Designing a minibinder for a DinB family protein

A lone phenylalanine stands out among the mostly polar residues at this site on the target, a DinB family protein. It sits on a helix, beside a loop rich in charged and amide side chains. All structures and binding effects here are inferred by computation, and none is measured.

Target sequence: MTFIIIRDTLEKLKDLINQLSNEDFVLPILYLGNSSIGEHSRHIIEMFQCLLNSYKSGLLNYDDRQRNNLIQTDTNFAIQTIENIINSIERENKNIALNQMLYENQVSIQTNYFRELLYNLEHCIHHQALIKVAVFQLENIKVTENFGIAPSTIEYKKQCAQ

Starting binder, 92 residues: SGYVADAFARSAKSLDDNSDRMRKKFSPEAVRQIFAARDRAMAILEDDGSSAEERIAALEELKDLFEEYGGPTGWLQPDTPDYLIDQVRAEQ

Backbone model:
């Protein structure tokens, strides 16, 4: 498992949030359906936290989490939670039972920590792509070209540029 | 009404918003203890006369309950009281 890719993707999110005031962090963005960059960031953060917290028990349910308003309204706290995740993700692989509701049905899937880390990476990149749209409504906010771009798409671009 | 009190109030409201789910996950005694500690911390943090030591002690009480009852579920993250304790210390 290459943890450096996950760390680098989370560092990009942290670097974006560090450019925002709390006012911009909570600002409803029309093209995001009036959601905020803060709300998208909280979703990324809390999904990673849910995985990390499930590690000891091996029982994972992404629907079973508290929504912490401080994460979505305070850039300094959001950054601290991302740093905590970055410092906690490097662990041995482990079997995990994923349970959650899909529509009205309980679904139980055998998975593992590395597969769920990859899911969280993809989920993070998805929300970064949405956040990138929001950044165009803000002044003086800079993101790298690869912000919100999947690793496989980055590698394809390198091959085409050669 | 400083930054720490305002930040704590936003996090404390999240507990209220999740109270029904907390009652399903934790014993009635645990829920009472957590909300009582939350209310004590809020009162101390809102009181401009409270010392840094009093503010830290109130946040540590809540952190200890989060660690005791949170377990592997992740619902009761000590991250919030830890962060706010650090902010109280930085304001000294």
């Amino acid at each position: 498992m290459t943890f450096i890719i996950i760390r680098d993707t989370l560092e990009k999110l942290k670097d974006l949030i560090n450019q925002l005031s709390n006012e911009d962090f909570v600002l409803p963005i029309l093209y995001l359906g009036n959601s905020s960059i803060g709300e998208h960031s909280r979703h990324i953060i809390e999904m990673f936290q849910c995985l990390l917290n499930s590690y000891k028990s091996g029982l994972l349910n992404y629907d079973d989490r508290q929504r912490n308003n401080l994460i979505q309204t305070d850039t300094n706290f959001a950054i601290q939670t991302i740093e905590n995740i970055i410092n906690s993700i490097e662990r041995e692989n482990k079997n995990i039972a994923l349970n959650q509701m899909l529509y009205e049905n309980q679904v139980s899937i055998q998975t593992n920590y590395f597969r769920e880390l990859l899911y969280n990476l993809e989920h993070c990149i998805h929300h970064q792509a949405l956040i990138k749209v929001a950044v165009f409504q803000l002044e003086n906010i800079k993101v790298t070209e690869n912000f919100g771009i999947a690793p496989s798409t980055i590698e394809y671009k390198k091959q085409c540029a050669q | 009404s400083g930054y720490v009190a305002d930040a704590f109030a936003r996090s404390a409201k999240s507990l209220d918003d999740n109270s029904d789910r907390m009652r399903k996950k934790f014993s009635p005694e645990a829920v009472r203890q957590i909300f009582a500690a939350r209310d004590r911390a809020m009162a101390i943090l809102e009181d401009d006369g409270s010392s840094a030591e009093e503010r830290i002690a109130a946040l540590e009480e809540l952190k200890d309950l989060f660690e005791e009852y949170g377990g592997p579920t992740g619902w009761l993250q000590p991250d919030t009281p830890d962060y706010l304790i650090d902010q109280v210390r930085a304001e000294q």

Each design alters the parent sequence, meaning the best binder so far. Residues belong to the binder unless marked as the target's.

Design 1. Q: Any binding penalty from Tyr3Phe, Leu15Arg, Asn18Leu and Asp79Glu? A: Yes, a large predicted penalty. In the parent sequence, Tyr3 on helix 1 hydrogen-bonds to target Asp74, Leu15 and Asn18 graze target Gln66, and Asp79 on helix 4 rests against target Phe77. Losing the tyrosine hydroxyl may matter, but the variant cannot be placed reliably, so its contacts are unknown.

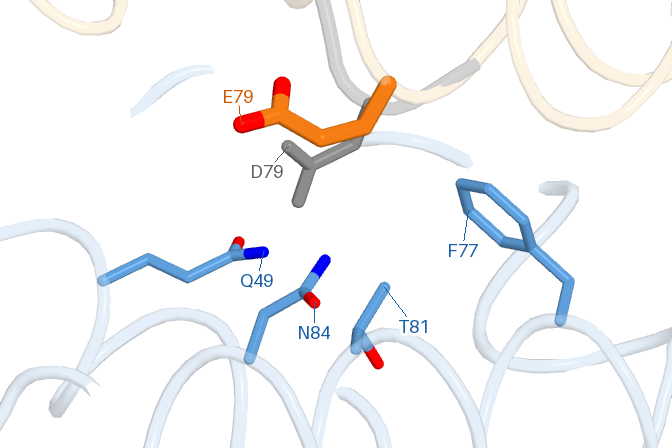
Asp79Glu, with the old side chain gray, the new one orange, and target Gln49, Phe77, Thr81 and Asn84 blue. In every panel, a dashed line is a polar contact in that particular model; the text follows the consensus of the predictions, so the two can differ.

Design 2. Q: Are Lys25Asn and Tyr83Thr favourable or unfavourable for binding? A: Strongly unfavourable, by prediction. Lys25 on helix 1 forms a salt bridge with target Asp64, while Tyr83 on helix 4 lies against target Asn76, Phe77 and Gln80. Removing the charge, the ring or both could explain why no convincing complex emerges.

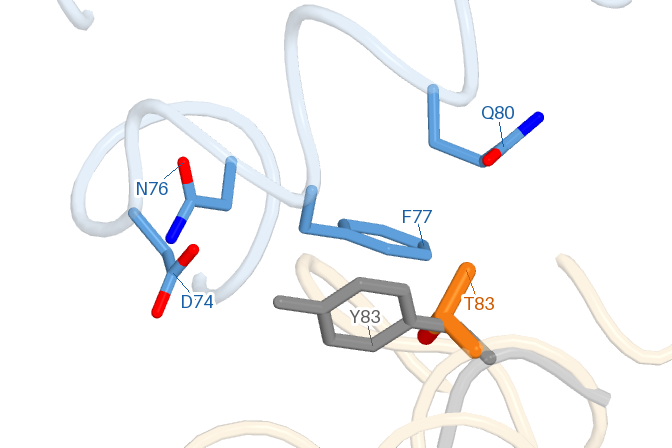
Tyr83Thr, overlaid on the parent pose, near target Asn76, Phe77 and Gln80.

Design 3. Q: Do Arg10Leu and Ser14Glu weaken or strengthen the binder's grip? A: They greatly weaken the predicted grip. On helix 1, Leu10 trades arginine's bonds to target Thr73 and Asp74 for glancing contact. Glu14 keeps serine's hydrogen bond to the target Asn69 backbone and adds a salt bridge to target Arg42. Elsewhere, new hydrogen bonds form as Arg21 releases target Arg65, so the contacts do not readily explain the drop.

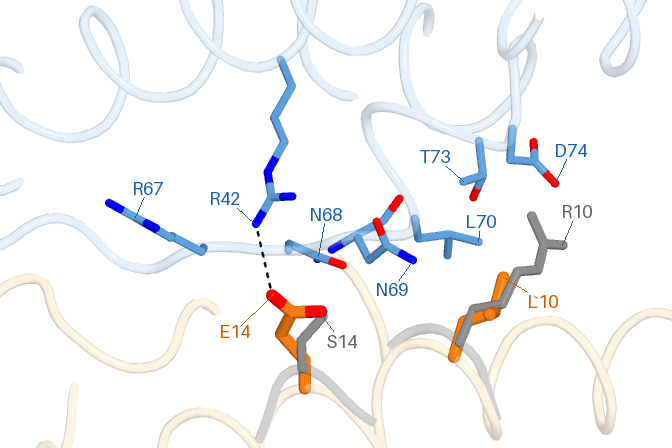
Ser14Glu and Arg10Leu with target Arg42, Asn69, Thr73 and Asp74.

Design 4. Q: Are Asn18Asp, Arg21Tyr, Glu46Gln and Thr73Lys an upgrade? A: More of a predicted sidegrade, and they are not kept. On helix 1, Tyr21 swaps arginine's bond to the target Arg65 backbone for packing and a hydrogen bond with target Asp64. Positions 18 and 73 stay peripheral, and 46 stays off the interface. Ser11 gains a bond to target Asn68 while Trp75 loses one to target Asp64, so the exchanges may cancel.

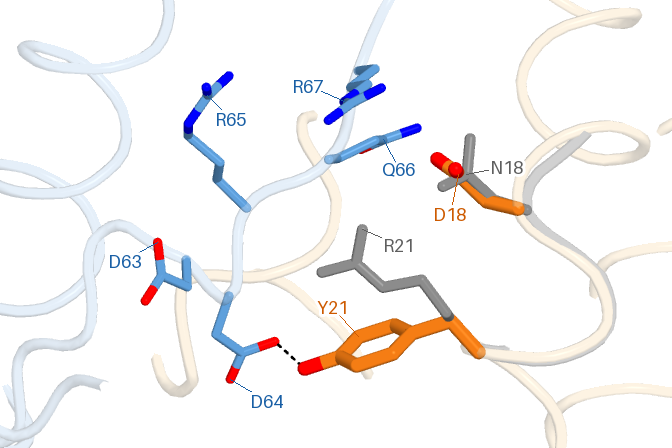
Arg21Tyr and Asn18Asp beside target Asp63 through Arg67.

Design 5. Q: Do Asn18Ala, Gly74Glu, Trp75Arg and Asp79Glu improve, impair or maintain binding? A: They are expected to impair it severely. Trp75, in a binder loop, hydrogen-bonds to target Asp64 and lies along target Asp64, Arg65 and Gln66. Arginine may be a poor substitute for that broad ring, though with no dependable pose the other changes remain suspects.

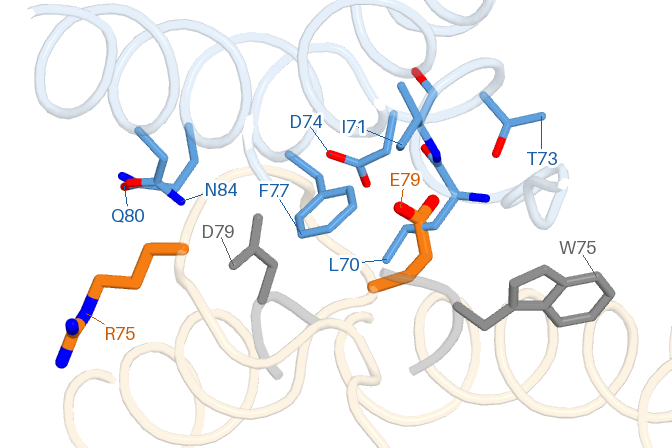
Asp79Glu and Trp75Arg, overlaid on the parent pose, with target Leu70, Asp74, Phe77 and Asn84.

Design 6. Q: Any binding penalty from Ala36Asp and Tyr83Asn? A: Yes, a heavy computed penalty. Ala36 on helix 2 has no lasting target contact, whereas Tyr83 leans on target Phe77. The new arrangement is uncertain, but this second loss of the ring suggests that a small polar side chain cannot replace it.

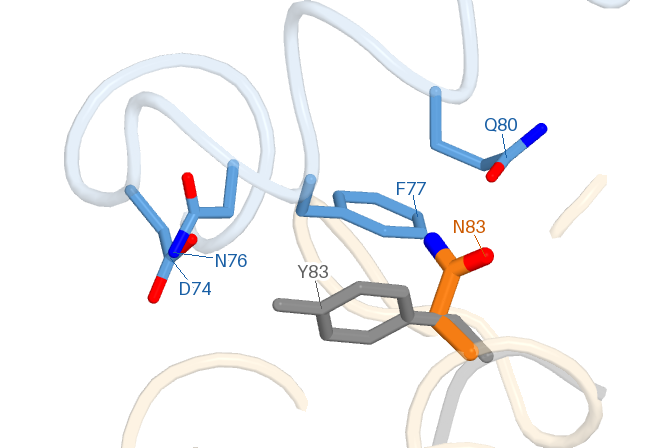
Tyr83Asn, overlaid on the parent pose, near target Asn76, Phe77 and Gln80.

Design 7. Q: Are Gln33Glu and Phe66Tyr favourable or unfavourable? A: Favourable in the prediction, and this becomes the parent sequence. Neither position, on helices 2 and 3, holds the target before or after. Thr80 gains packing against target Phe77 and Gln77 loses its bond to target Asn53, so any benefit is presumably indirect.

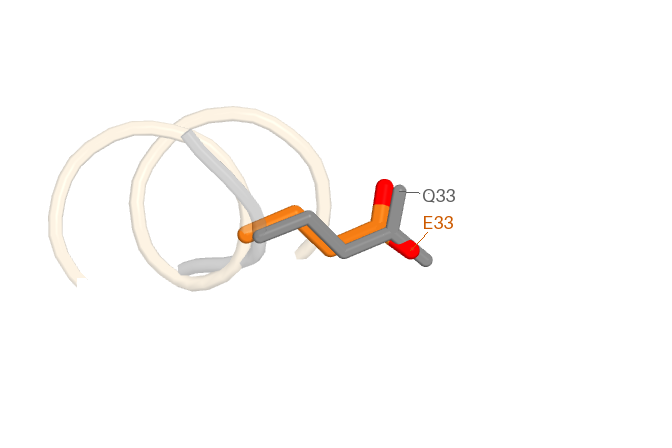
Gln33Glu, with no target residue close enough to draw.

Design 8. Q: Do Ala7Glu, Arg21Lys, Asp79Glu and Tyr83Ala weaken or strengthen the grip? A: They sharply weaken the modelled grip. In the parent sequence, Arg21 bonds to the backbone of target Asp63 and Arg65 and pairs with target Asp64. Lysine keeps the charge but has a narrower hydrogen-bonding tip, and Ala83 again lacks the ring. Either could contribute, but no clear pose settles it.

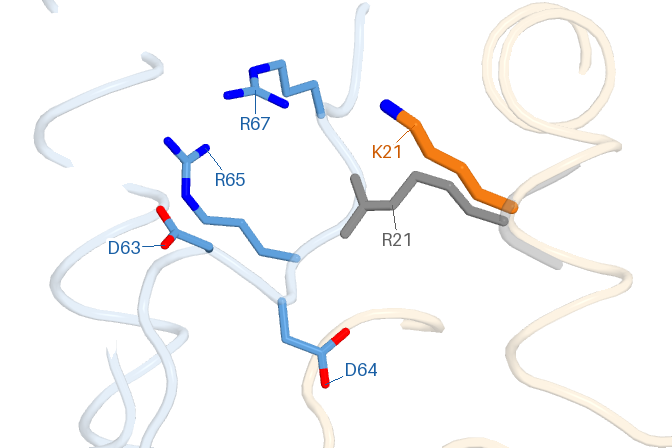
Arg21Lys, overlaid on the parent pose, near target Asp63, Asp64, Arg65 and Arg67.

Design 9. Q: Are Asn18Asp, Pro72Ala, Thr73Lys and Pro81Leu an upgrade? A: No, a steep predicted downgrade. Position 18 leaves target Gln66, loop residue Lys73 meets target Asp64, and Ser14 and Arg21 lose bonds to the target backbone. Design 4 tolerates Asp18 and Lys73 in the earlier parent, so suspicion falls on losing the prolines, which may shape the loop and helix 4.

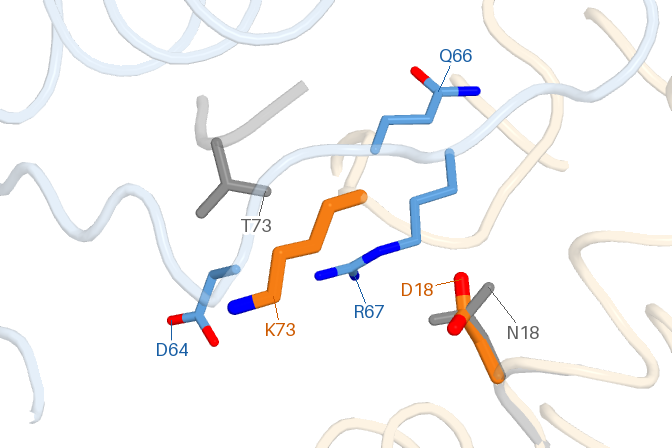
Thr73Lys and Asn18Asp near target Asp64, Gln66 and Arg67, with the parent overlaid on the new pose.

Design 10. Q: Do Ala7Arg, Asp17Ser, Gln77Met and Pro78Glu improve, impair or maintain binding? A: They likely impair it badly, the computation suggests. Methionine cannot reproduce the hydrogen bond from loop residue Gln77 to target Asn68, and Arg7 may crowd target Leu70. Asp17 and Pro78 have no regular target partner, and the variant's own contacts are unresolved.

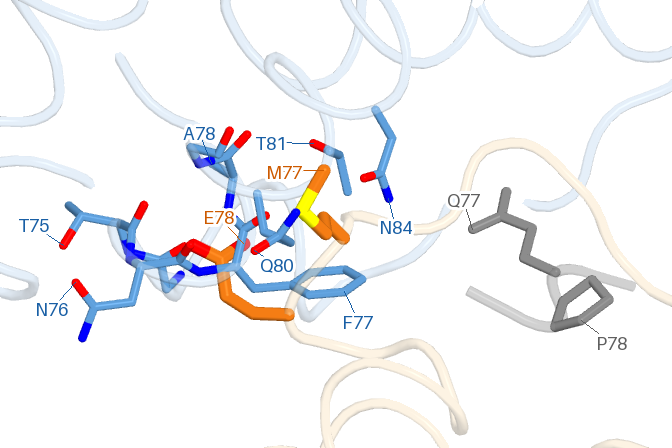
Gln77Met and Pro78Glu, overlaid on the parent pose, with target Phe77, Gln80 and Asn84.

Design 11. Q: Any binding penalty from Tyr3Lys, Ala7Tyr, Asn18His and Arg21His? A: Yes, a large one is predicted. These helix 1 positions face target Asp74, Leu70, Gln66 and Asp64, respectively. Added bulk at 7 or the missing ring at 3 may disturb that face, but there is no trustworthy structure to check.

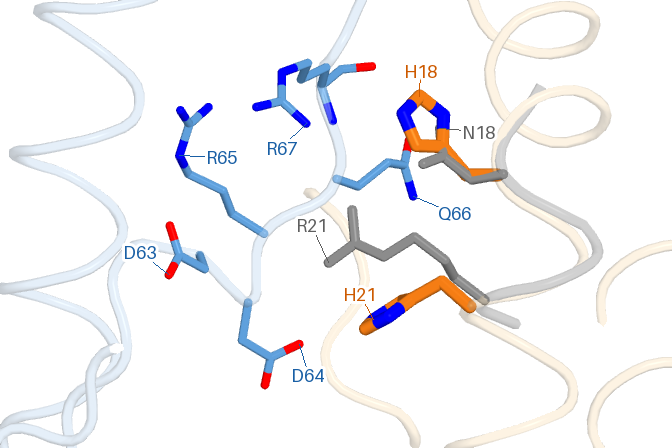
Arg21His and Asn18His, overlaid on the parent pose, beside target Asp63 through Arg67.

Design 12. Q: Are Ser14His, Gln77Ala, Thr80Tyr and Tyr83Val favourable or unfavourable? A: Very unfavourable, as modelled. Ser14, Gln77 and Thr80 originally hydrogen-bond to the target loop from Arg67 to Asn69. The variant sits differently, with His14 on target Ile86 and Asn87, Tyr80 on target Ser88 and Glu90, and Val83 on target Tyr55 and Arg91. Losing several anchors together plausibly allows the move.

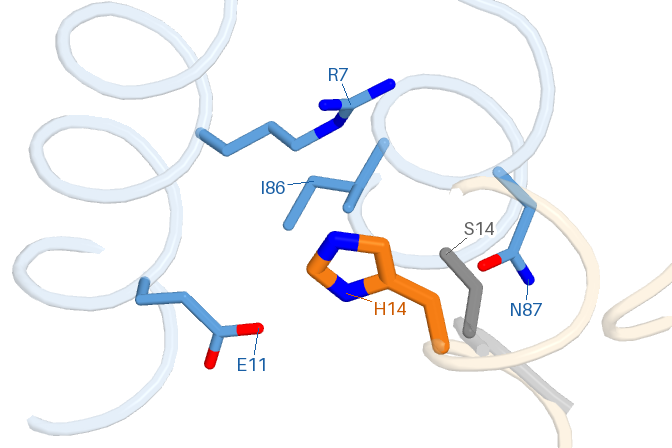
Ser14His near target Ile86 and Asn87, with the parent overlaid on the new pose.

Design 13. Q: Do Tyr3Trp, Ala7Lys, Ser14Ala and Asp79His weaken or strengthen the grip? A: The computed grip is far weaker. Ala14 lacks the hydroxyl that suits the target backbone at Arg67 and Asn69. Tyr3's bond to target Asp74 and Asp79's to target Asn84 are also at risk, though the uncertain placement leaves the cause open.

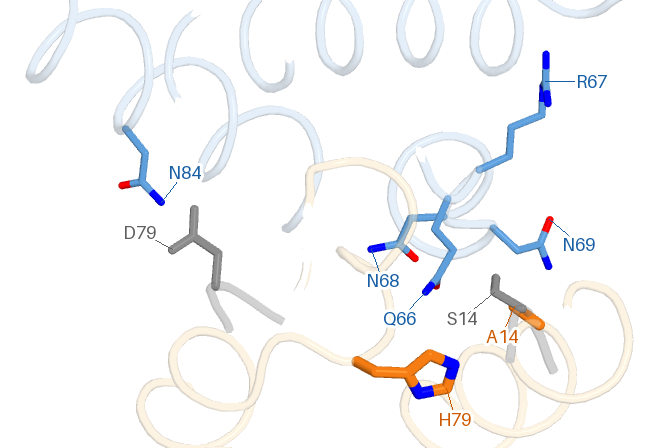
Ser14Ala and Asp79His, overlaid on the parent pose, with target Arg67, Asn69 and Asn84.

Design 14. Q: Are Tyr3Asn, Ala7Gln, Arg10Thr and Thr80Trp an upgrade? A: No, a major predicted downgrade, with no settled pose. Tyr3 and Arg10 engage target Asp74 in the parent sequence, while Thr80 bonds to target Asn68 and touches target Phe77. Tryptophan may be too large there, but its effect is not isolated.

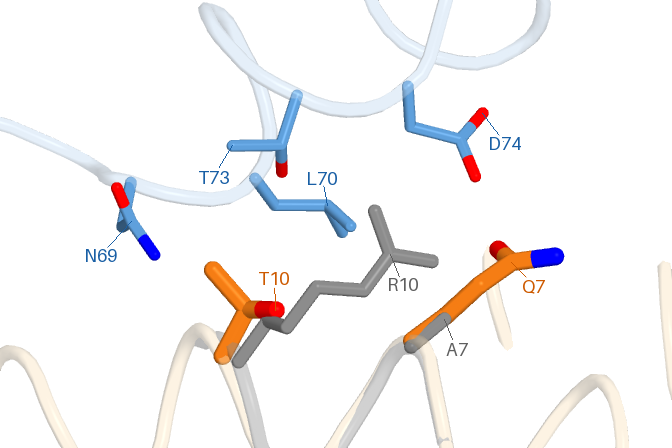
Arg10Thr and Ala7Gln, overlaid on the parent pose, near target Asn69, Leu70, Thr73 and Asp74.

Design 15. Q: Do Asn18Arg, Lys25Arg, Leu76Phe and Gln77Met improve, impair or maintain binding? A: Severe impairment is expected. Asn18 and Leu76 adjoin target Gln66, where larger residues may clash, and Met77 again removes the amide that suits target Asn68. Arg25 preserves the charge facing target Asp64. No reliable complex shows which change matters.

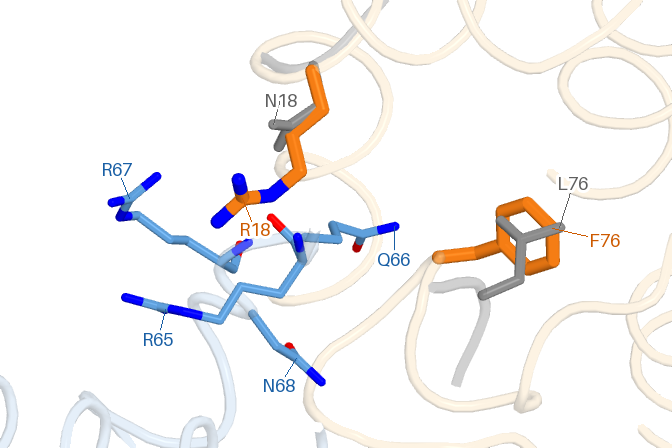
Asn18Arg and Leu76Phe, overlaid on the parent pose, beside target Arg65 through Asn68.

Design 16. Q: Any binding penalty from Arg10Val, Ser19Ala, Met42Gln and Glu61Arg? A: None; it is a predicted bonus, and all four enter the parent sequence. Val10 gives up arginine's bonds to target Thr73 and Asp74 and nestles against target Asn69 and Leu70, so that salt bridge appears dispensable. The other changes lie off the interface. Gln77 gains a bond to target Gln49 and Asp79 meets target Phe77, which may also help.

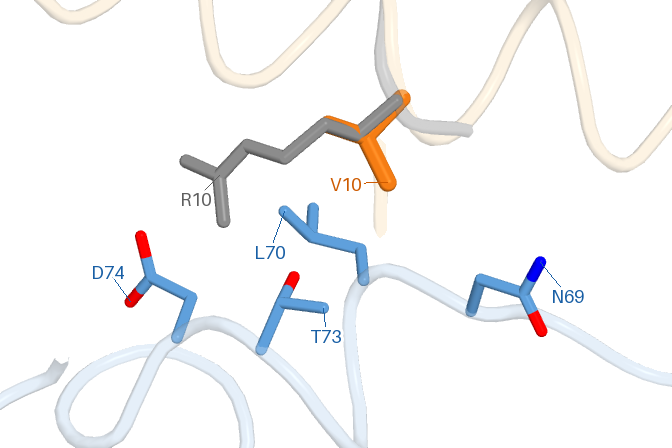
Arg10Val with target Asn69, Leu70, Thr73 and Asp74.

Design 17. Q: Are Ala7Leu, Leu15Phe, Pro72Met and Gly74Asn favourable or unfavourable? A: Highly unfavourable, by prediction. Ala7 now fits against target Leu70, and the Gly74 backbone bonds to target Asn53. Leucine may overfill the first contact, and replacing glycine and proline may reshape the binder loop, but the resulting geometry is unclear.

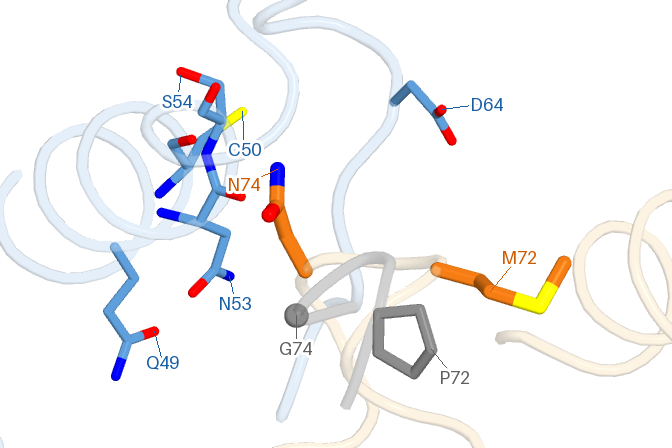
Gly74Asn and Pro72Met, overlaid on the parent pose, near target Gln49, Asn53 and Asp64.

Design 18. Q: Do Ser11Tyr, Ile44Val, Thr73His and Leu76Pro weaken or strengthen the grip? A: They strengthen the predicted grip and are kept. Positions 11, 73 and 76 still only brush target Asn68, Asn53 and Gln66, and 44 stays off the interface. Asn18 and Arg21 gain packing on target Arg67, while Gly74 and Trp75 give up bonds to target Asn53 and the target Asp64 side chain. Proline might stiffen the loop, but no single change can be credited.

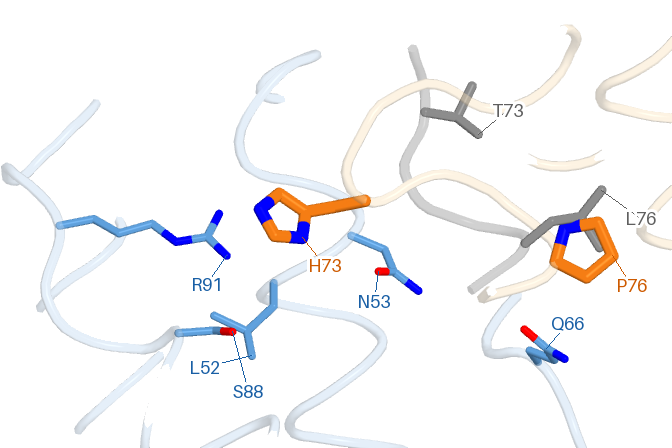
Thr73His and Leu76Pro near target Asn53 and Gln66, with the parent overlaid on the new pose.

Design 18 is the best overall, and is predicted to be far better than the start. It combines the changes from designs 7, 16 and 18.

Final sequence: SGYVADAFAVYAKSLDDNADRMRKKFSPEAVREIFAARDRAQAVLEDDGSSAEERIAALERLKDLYEEYGGPHGWPQPDTPDYLIDQVRAEQ

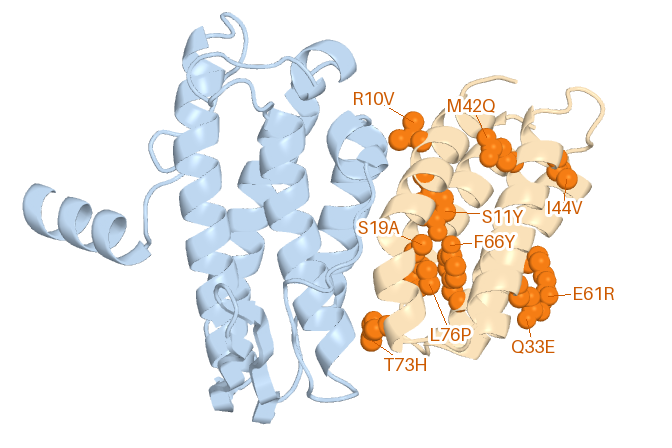
The final complex, with the target pale blue, the binder pale orange and side chains that differ from the start as orange spheres.

What does this target want? Along helix 1, the predictions favour tyrosine at 3 to bond with target Asp74, compact nonpolar residues at 7 and 10 against target Leu70, and hydrogen-bonding side chains at 14, 18 and 21 along the target loop's backbone. In the binder loop, they favour Trp75 against target Gln66 and the Gln77 amide near target Gln49. On helix 4, they favour Asp79, Thr80 and aromatic Tyr83 around target Phe77.

The predictions discourage shrinking Tyr83, enlarging Ala7, or replacing Tyr3, Ser14, Pro72, Gln77 or Asp79. Those changes always come with others, so each warning reflects a recurring pattern rather than an isolated effect.